Student: What is the target?

Tutor: It is an AsnC/Lrp transcription regulator ligand binding domain-containing protein from the bacterial candidate phyla, possibly just one domain of it. The site spans a helical surface, a neighboring strand and nearby loops.

Student: The target sequence is: MSAFILMKVKPSSADRVLNEAKNIEEIKEVHLVTGIYDIIAVVEVNDLKKLGETVAEKIHCIDGVSSTITCIVVR

The starting binder, a nanobody numbered sequentially along its chain, is: QVQLAESGGGLVQAGGSLRLSCAASGRTDSLYVQGWFRQAPGKERDFVAGIRVYTGSTYYADSVKGRFTITRDNYKNTLYLQMDSLKPEDTAVYYCKGVEYDGGAGQYNAVWGQGTLVTVSS

This is the structural model for those sequences.
């Protein structure tokens, strides 16, 4: 299953978050973006449990991540 | 919202031990993950240890593995960090972090405590 993770990060932390997110196995793409969010990551995992773990543990282990929204791909 | 309050920081000699506490209050049922971070003088704030609230699974930074133990009392909504074999390089302000889940929007939010100072003297 695939999901987009929309991230707000501290302004001074964007490069750190981008670089550290690249080390997360479940993240297949990560991009600094314009708009109301700062970073969008594409996550591929086998189930909702693994998705929650990836976001709450791995992504939120990176200092500078203030909030995330999980958008699960449905089509 | 969840509020987090750290306690237990202080001065300790190298090789000694200290236990930090983080009391959670407010909407504590929204906490999905908690952890400890630390910031040494002139350094960035770095991850120390984390725990999944509902399963008890723990994970640690390599620099503290084997010396620090994170635990949580789910009845008291209190997070602990047992720090053993302390070194001068462990001197930092230690922060309690929570990750709240807001199910209505699939949103996770970071919540931080005020920090507690740990000083390890040689």
């Amino acid at each position: 299953m695939s999901a987009f993770i929309l991230m707000k990060v501290k302004p001074s932390s964007a490069d750190r978050v981008l670089n550290e997110a690249k080390n997360i196995e479940e993240i297949k793409e990560v991009h600094l973006v314009t708009g109301i969010y700062d970073i969008i990551a594409v996550v591929e995992v086998n189930d909702l449990k693994k998705l929650g773990e990836t976001v709450a543990e791995k992504i939120h282990c990176i200092d500078g991540v203030s909030s995330t929204i999980t958008c699960i791909v449905v089509r | 919202q969840v509020q987090l309050a750290e306690s237990g920081g202080g001065l300790v000699q190298a090789g000694g031990s200290l236990r930090l506490s983080c009391a959670a209050s407010g909407r504590t049922d929204s906490l999905y993950v908690q952890g400890w971070f630390r910031q040494a003088p002139g350094k960035e704030r770095d991850f120390v240890a984390g725990i999944r609230v509902y399963t008890g699974s723990t994970y640690y930074a390599d620099s503290v593995k084997g010396r620090f133990t994170i635990t949580r009392d789910n009845y008291k909504n209190t997070l602990y960090l047992q720090m053993d074999s302390l070194k001068p390089e462990d001197t930092a302000v230690y922060y309690c972090k929570g990750v709240e889940y807001d199910g209505g929007a699939g949103q996770y939010n970071a919540v931080w405590g005020q920090g507690t100072l740990v000083t390890v003297s040689s």

How do they meet?

Tutor: Every structure and binding effect here is computed, not measured. The binder's CDR3 pairs with the target strand from Ser66 to Thr70 and covers helix residues Val55, Ala56 and His60. CDR1 also touches Ala56, CDR2 reaches Glu53 and Glu57, and the framework meets Arg16, Cys61 and Asp63. Each mutant is compared with the parent, the best design so far.

Student: What does p.Tyr108Leu do in the binder's CDR3?

Tutor: It is predicted to be neutral, so tyrosine stays. Leucine rests on the same target residues, Val55, Ala56 and His60, and keeps the backbone hydrogen bond to Thr68. An aliphatic side chain apparently covers this patch adequately.

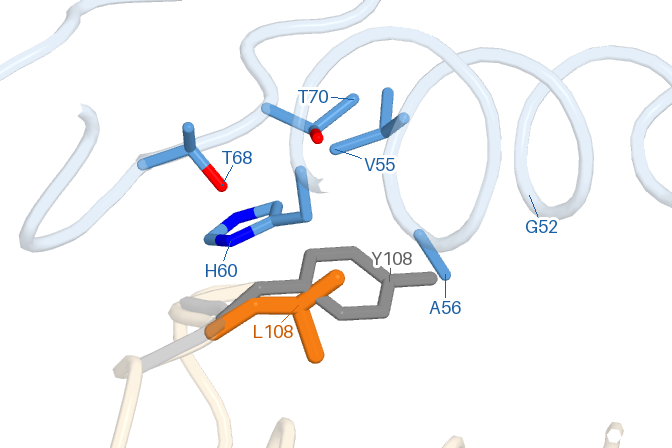
Binder swap p.Tyr108Leu near target Val55, Ala56, His60 and Thr68, with the old side chain gray, the new one orange and target residues blue. The close-ups each come from a single predicted structure, whose polar contacts are dashed; a bond that most other predictions lack is treated as absent in the text.

Student: And p.Val33Thr, in CDR1?

Tutor: Predicted binding is much stronger, and this mutant becomes the parent. Both side chains lie against the target's Ala56. Threonine puts a hydroxyl in place of a methyl while keeping a similar shape, but the contacts don't explain the gain.

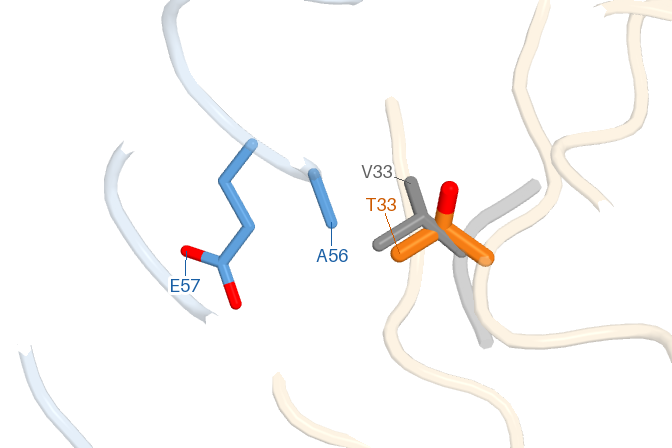
Binder swap p.Val33Thr beside target Ala56 and Glu57.

Student: How about p.Gly106Leu, in CDR3?

Tutor: The modelled interaction gets stronger, and the swap is carried forward. Glycine offers only a backbone hydrogen bond to the target's Thr70. Leucine keeps that bond and adds packing against the same residue, so having a side chain here probably helps.

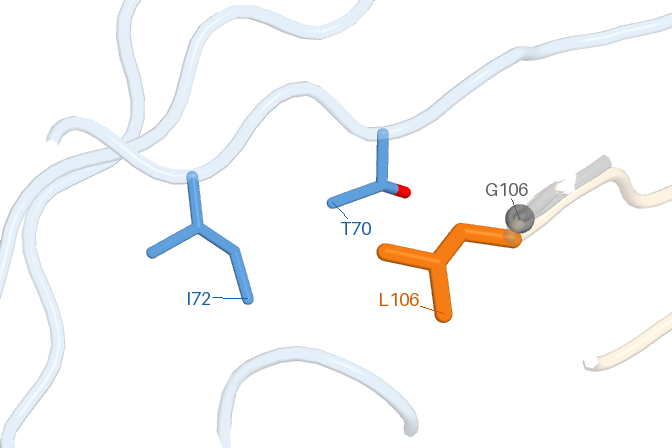
Binder swap p.Gly106Leu beside target Thr70 and Ile72.

Student: What happens with p.Val99Ser, also in CDR3?

Tutor: It underperforms badly in silico and is dropped. Valine sits against the target's His60, which serine only grazes. The binder's Tyr108 also loses its contact with Ala56, although its Arg52 gains packing on Glu57. A small polar residue seems to leave this part of the helix poorly covered.

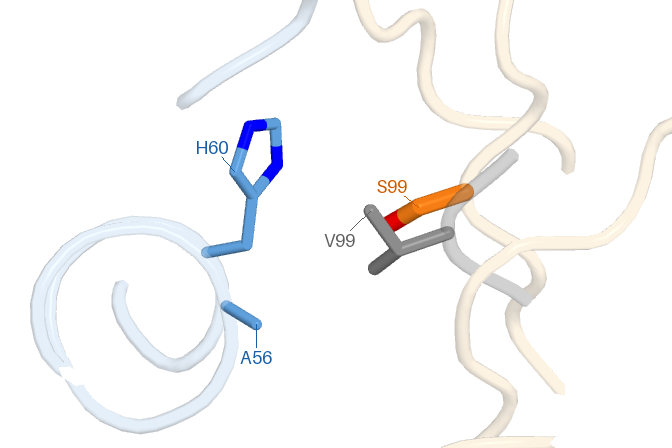
Binder swap p.Val99Ser near target Ala56 and His60.

Student: And p.Lys97Tyr, at the base of CDR3?

Tutor: Predicted binding is far weaker, so lysine remains. Lysine donates a hydrogen bond to the backbone of the target's His60, whereas tyrosine merely brushes His60 and Cys61. The target's Arg16 also loses packing from binder Glu44, a backbone hydrogen bond with Arg45 and a salt bridge with Asp46. Replacing a flexible amine with a rigid ring may shift how the whole nanobody sits.

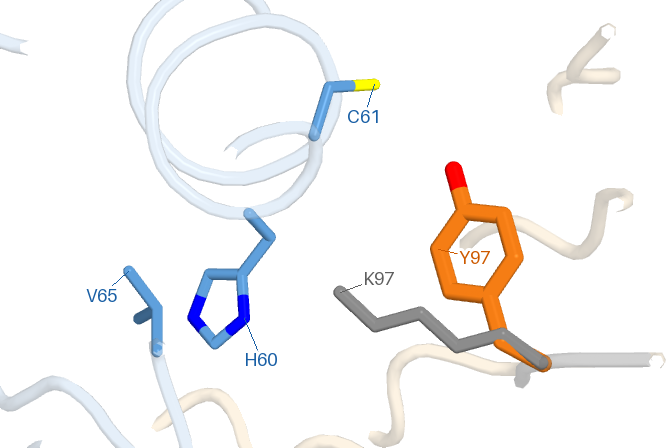
Binder swap p.Lys97Tyr near target His60, Cys61 and Val65.

Student: What about p.Val99Leu?

Tutor: This swap is predicted to be beneficial and joins the parent. Leucine keeps valine's contact with the target's His60 and also reaches Ala56. Taken with the serine result, that suggests the position rewards nonpolar bulk spanning these helix residues.

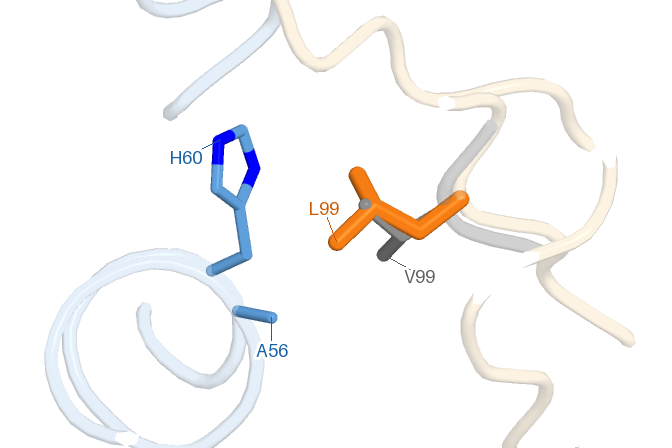
Binder swap p.Val99Leu near target Ala56 and His60.

Student: How does p.Tyr108Ser fare?

Tutor: The modelled interaction gets much weaker, and the parent is unchanged. Serine retains the contact with the target's His60 and the backbone bond to Thr68, but falls short of Val55 and Ala56. The binder's Tyr32 comes away from Ala56 too. Backbone pairing apparently cannot make up for uncovering this nonpolar patch.

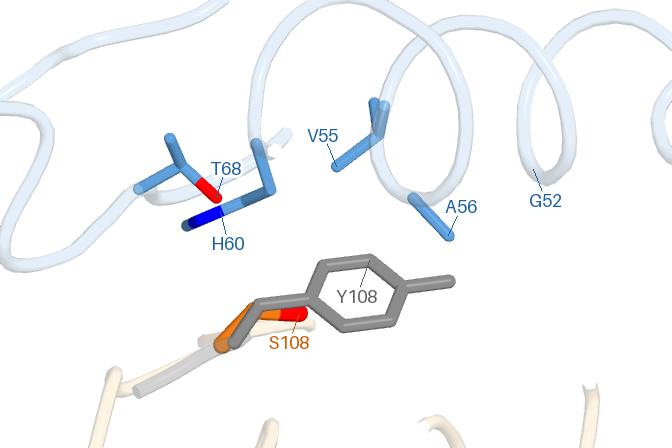
Binder swap p.Tyr108Ser near target Val55, Ala56, His60 and Thr68.

Student: And p.Asn109Thr, next door?

Tutor: It performs about like the parent in silico and is not adopted. Asparagine skims the target's Ser66 and Ser67, while threonine settles against Ser67. However, the binder's Ala110 stops packing on Ser66, so the gain and loss may cancel.

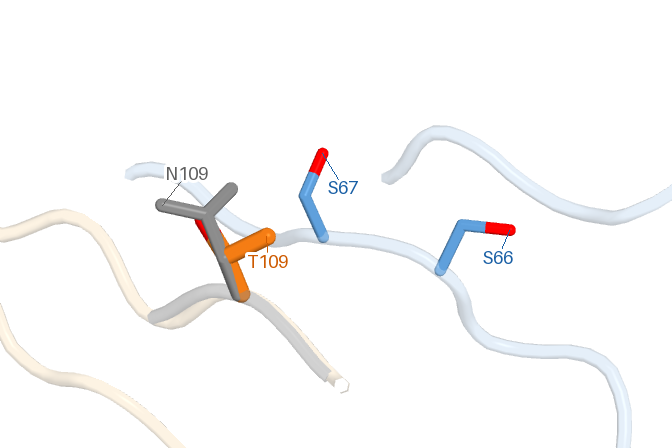
Binder swap p.Asn109Thr beside target Ser66 and Ser67.

Student: What does p.Leu106Asn give?

Tutor: Predicted binding holds roughly steady, so leucine stays. Asparagine preserves the packing and backbone pairing with the target's Thr70, and adds a hydrogen bond to that residue's backbone. The extra bond brings no clear advantage, perhaps because it replaces bonds to water. The side chain here apparently need not be hydrophobic.

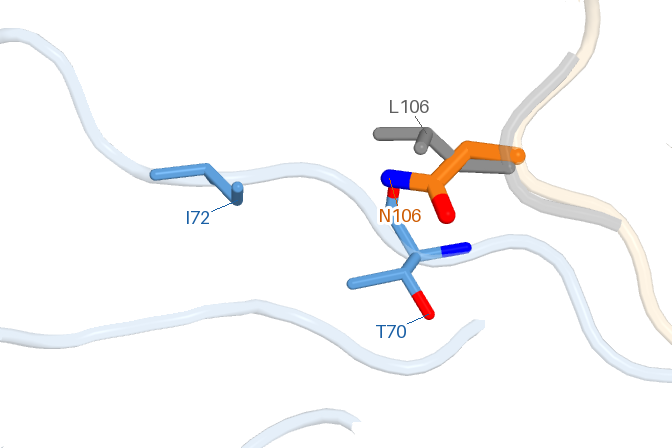
Binder swap p.Leu106Asn beside target Thr70 and Ile72.

Student: What about p.Tyr54Ser/p.Gly104Ala/p.Asn109Thr?

Tutor: The mutant outperforms the parent in silico, and all three swaps are carried forward. Binder positions 54, in CDR2, and 104, in CDR3, have no lasting contact with the target before or after. Thr109 again gains packing on the target's Ser67 while Ala110 loses it on Ser66. That swap alone is predicted to be neutral, so the contacts don't account for the improvement, and no single swap can take the credit.

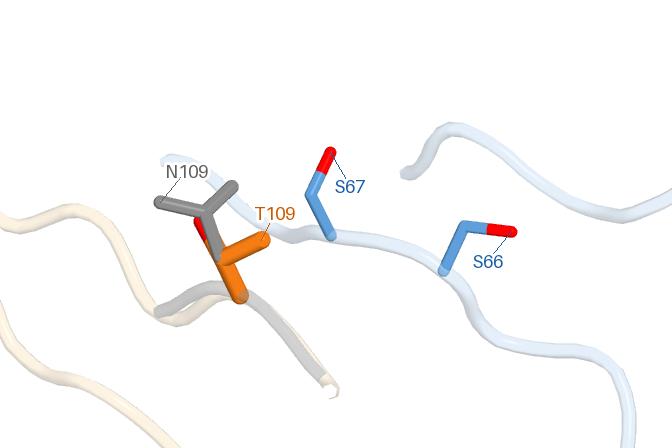
Binder swap p.Asn109Thr in the combined mutant, beside target Ser66 and Ser67.

Student: And p.Leu106Glu?

Tutor: The modelled interaction hardly changes, and leucine is retained. Glutamate likewise lies against the target's Thr70 and pairs with its backbone. Since leucine, asparagine and glutamate all serve, the advantage over glycine plausibly comes from side-chain contact or a less flexible backbone, whatever the polarity.

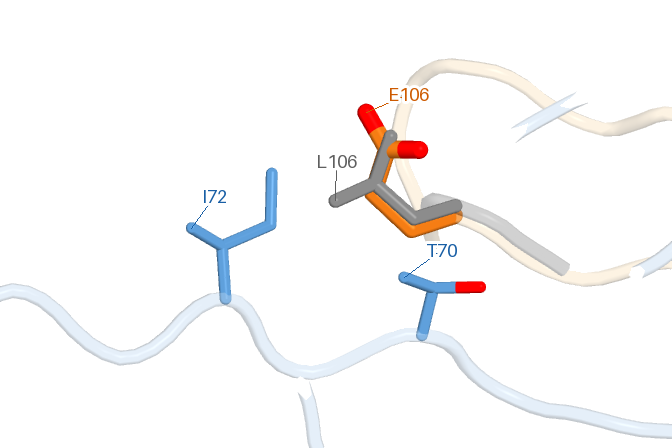
Binder swap p.Leu106Glu beside target Thr70 and Ile72.

Student: How does p.Tyr108Asn do?

Tutor: It is predicted to be deleterious and is set aside. Like serine, asparagine holds on to the target's His60 and the Thr68 backbone but gives up Val55 and Ala56. It is close to leucine in size, which suggests that nonpolar character matters here as well as bulk.

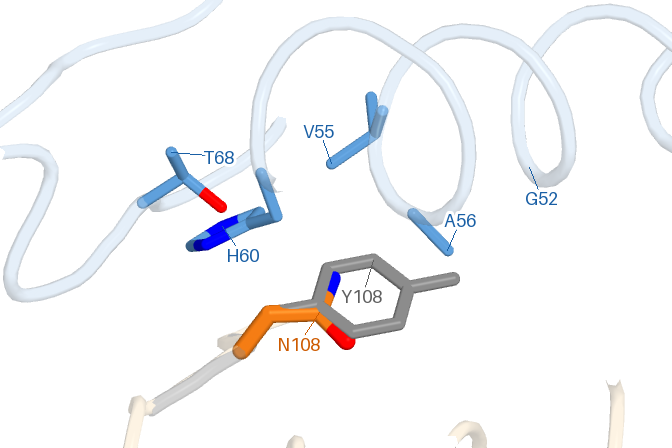
Binder swap p.Tyr108Asn near target Val55, Ala56, His60 and Thr68.

Student: What about p.Gln107Lys, in CDR3?

Tutor: Predicted binding is about the same, so glutamine stays. Both residues rest on the target's Ile69, presumably through their methylene groups, and the positive charge finds no salt-bridge partner.

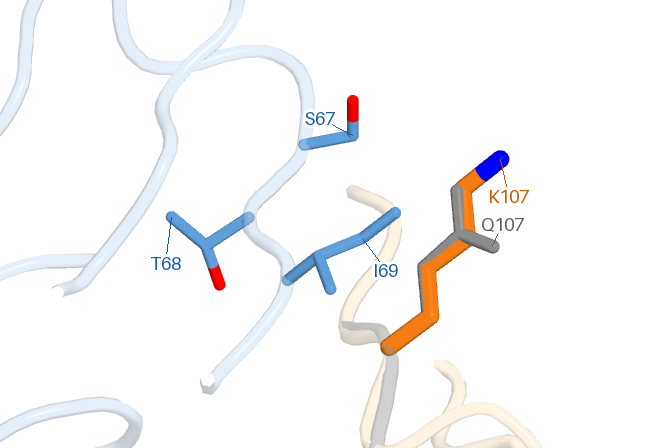
Binder swap p.Gln107Lys along target Ser67, Thr68 and Ile69.

Student: And p.Gln107Met?

Tutor: It is predicted to be neutral as well and is not kept. Methionine takes over glutamine's contact with the target's Ile69. A greasier side chain might seem to suit isoleucine, but it reaches no new partner.

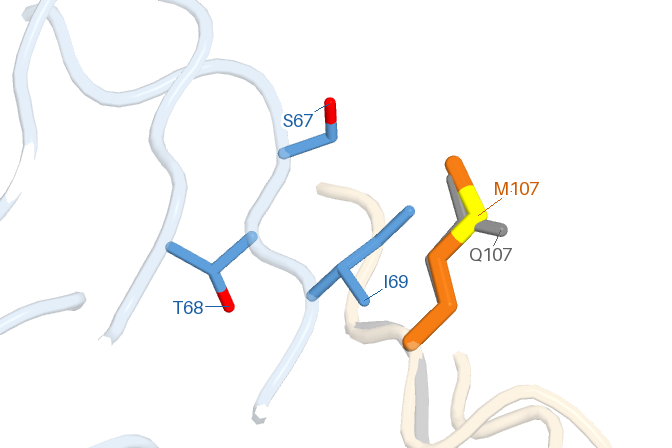
Binder swap p.Gln107Met along target Ser67, Thr68 and Ile69.

Student: What happens with p.Gln107Glu/p.Tyr108Phe/p.Thr109Asn?

Tutor: This mutant comes out level with the parent in silico, and none of its swaps is adopted. Binder Glu107 still lies on the target's Ile69, and Phe108 keeps tyrosine's contacts. Returning to Asn109 loosens the contact with Ser67 while restoring Ala110's packing on Ser66. The combination is tolerated, though small opposing effects could be hidden within it.

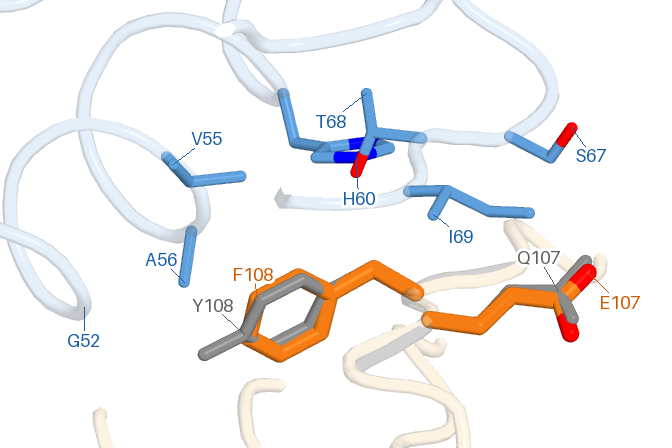
Binder swaps p.Gln107Glu and p.Tyr108Phe near target Val55, Ala56, His60, Thr68 and Ile69.

Student: And p.Tyr108Phe alone?

Tutor: The modelled interaction is essentially unchanged, so tyrosine stays. Phenylalanine covers the target's Val55, Ala56 and His60 and keeps the backbone bond to Thr68. Tyrosine's hydroxyl therefore seems dispensable.

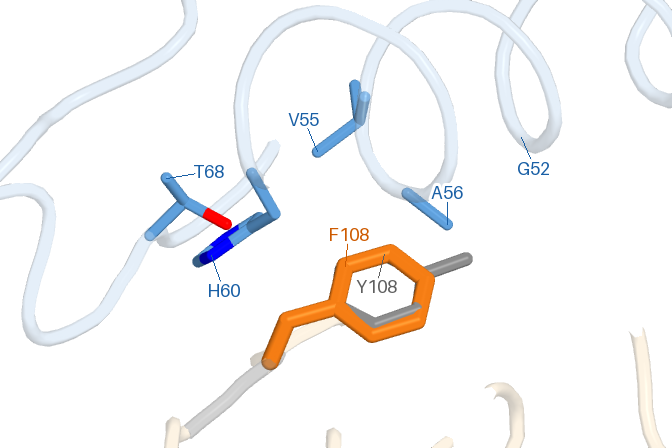
Binder swap p.Tyr108Phe near target Val55, Ala56, His60 and Thr68.

Student: Which design comes out best overall?

Tutor: The one carrying p.Val33Thr/p.Tyr54Ser/p.Val99Leu/p.Gly104Ala/p.Gly106Leu/p.Asn109Thr. Its predicted binding is far stronger than the starting design's, and its interface is modelled with confidence. Its sequence is: QVQLAESGGGLVQAGGSLRLSCAASGRTDSLYTQGWFRQAPGKERDFVAGIRVSTGSTYYADSVKGRFTITRDNYKNTLYLQMDSLKPEDTAVYYCKGLEYDGAALQYTAVWGQGTLVTVSS

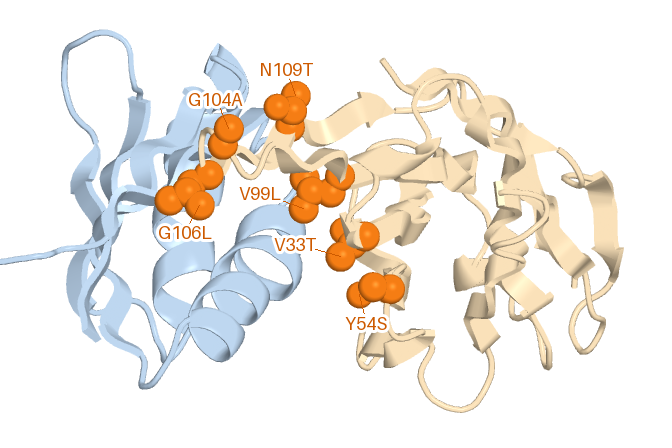
The final complex, with the target pale blue, the binder pale orange and the side chains that differ from the start as orange spheres.

Student: So what does this target want from a binder?

Tutor: The predictions favor nonpolar cover over the target's Val55, Ala56 and His60. That means tyrosine, phenylalanine or leucine at binder position 108, and leucine over valine at 99. They also favor Lys97, which bonds to the His60 backbone, and Thr33, although that residue has no steady target contact in the final model and its benefit is unexplained.

Along the target strand, the favored design pairs the backbones of binder residues 106, 108 and 110 with Thr70, Thr68 and Ser66. Position 106 does better with a side chain, whether nonpolar, polar or acidic, and 107 accepts varied long side chains over Ile69. Position 109 takes asparagine or threonine, and Ser54 and Ala104 are supported only as part of a combination.

The model also has salt bridges from binder Glu44 and Asp46 to target Arg16, Arg45 to Asp63, and Arg52 to Glu57, though no swap tests those positions directly. The predictions argue against serine at 99, serine or asparagine at 108, and tyrosine in place of Lys97.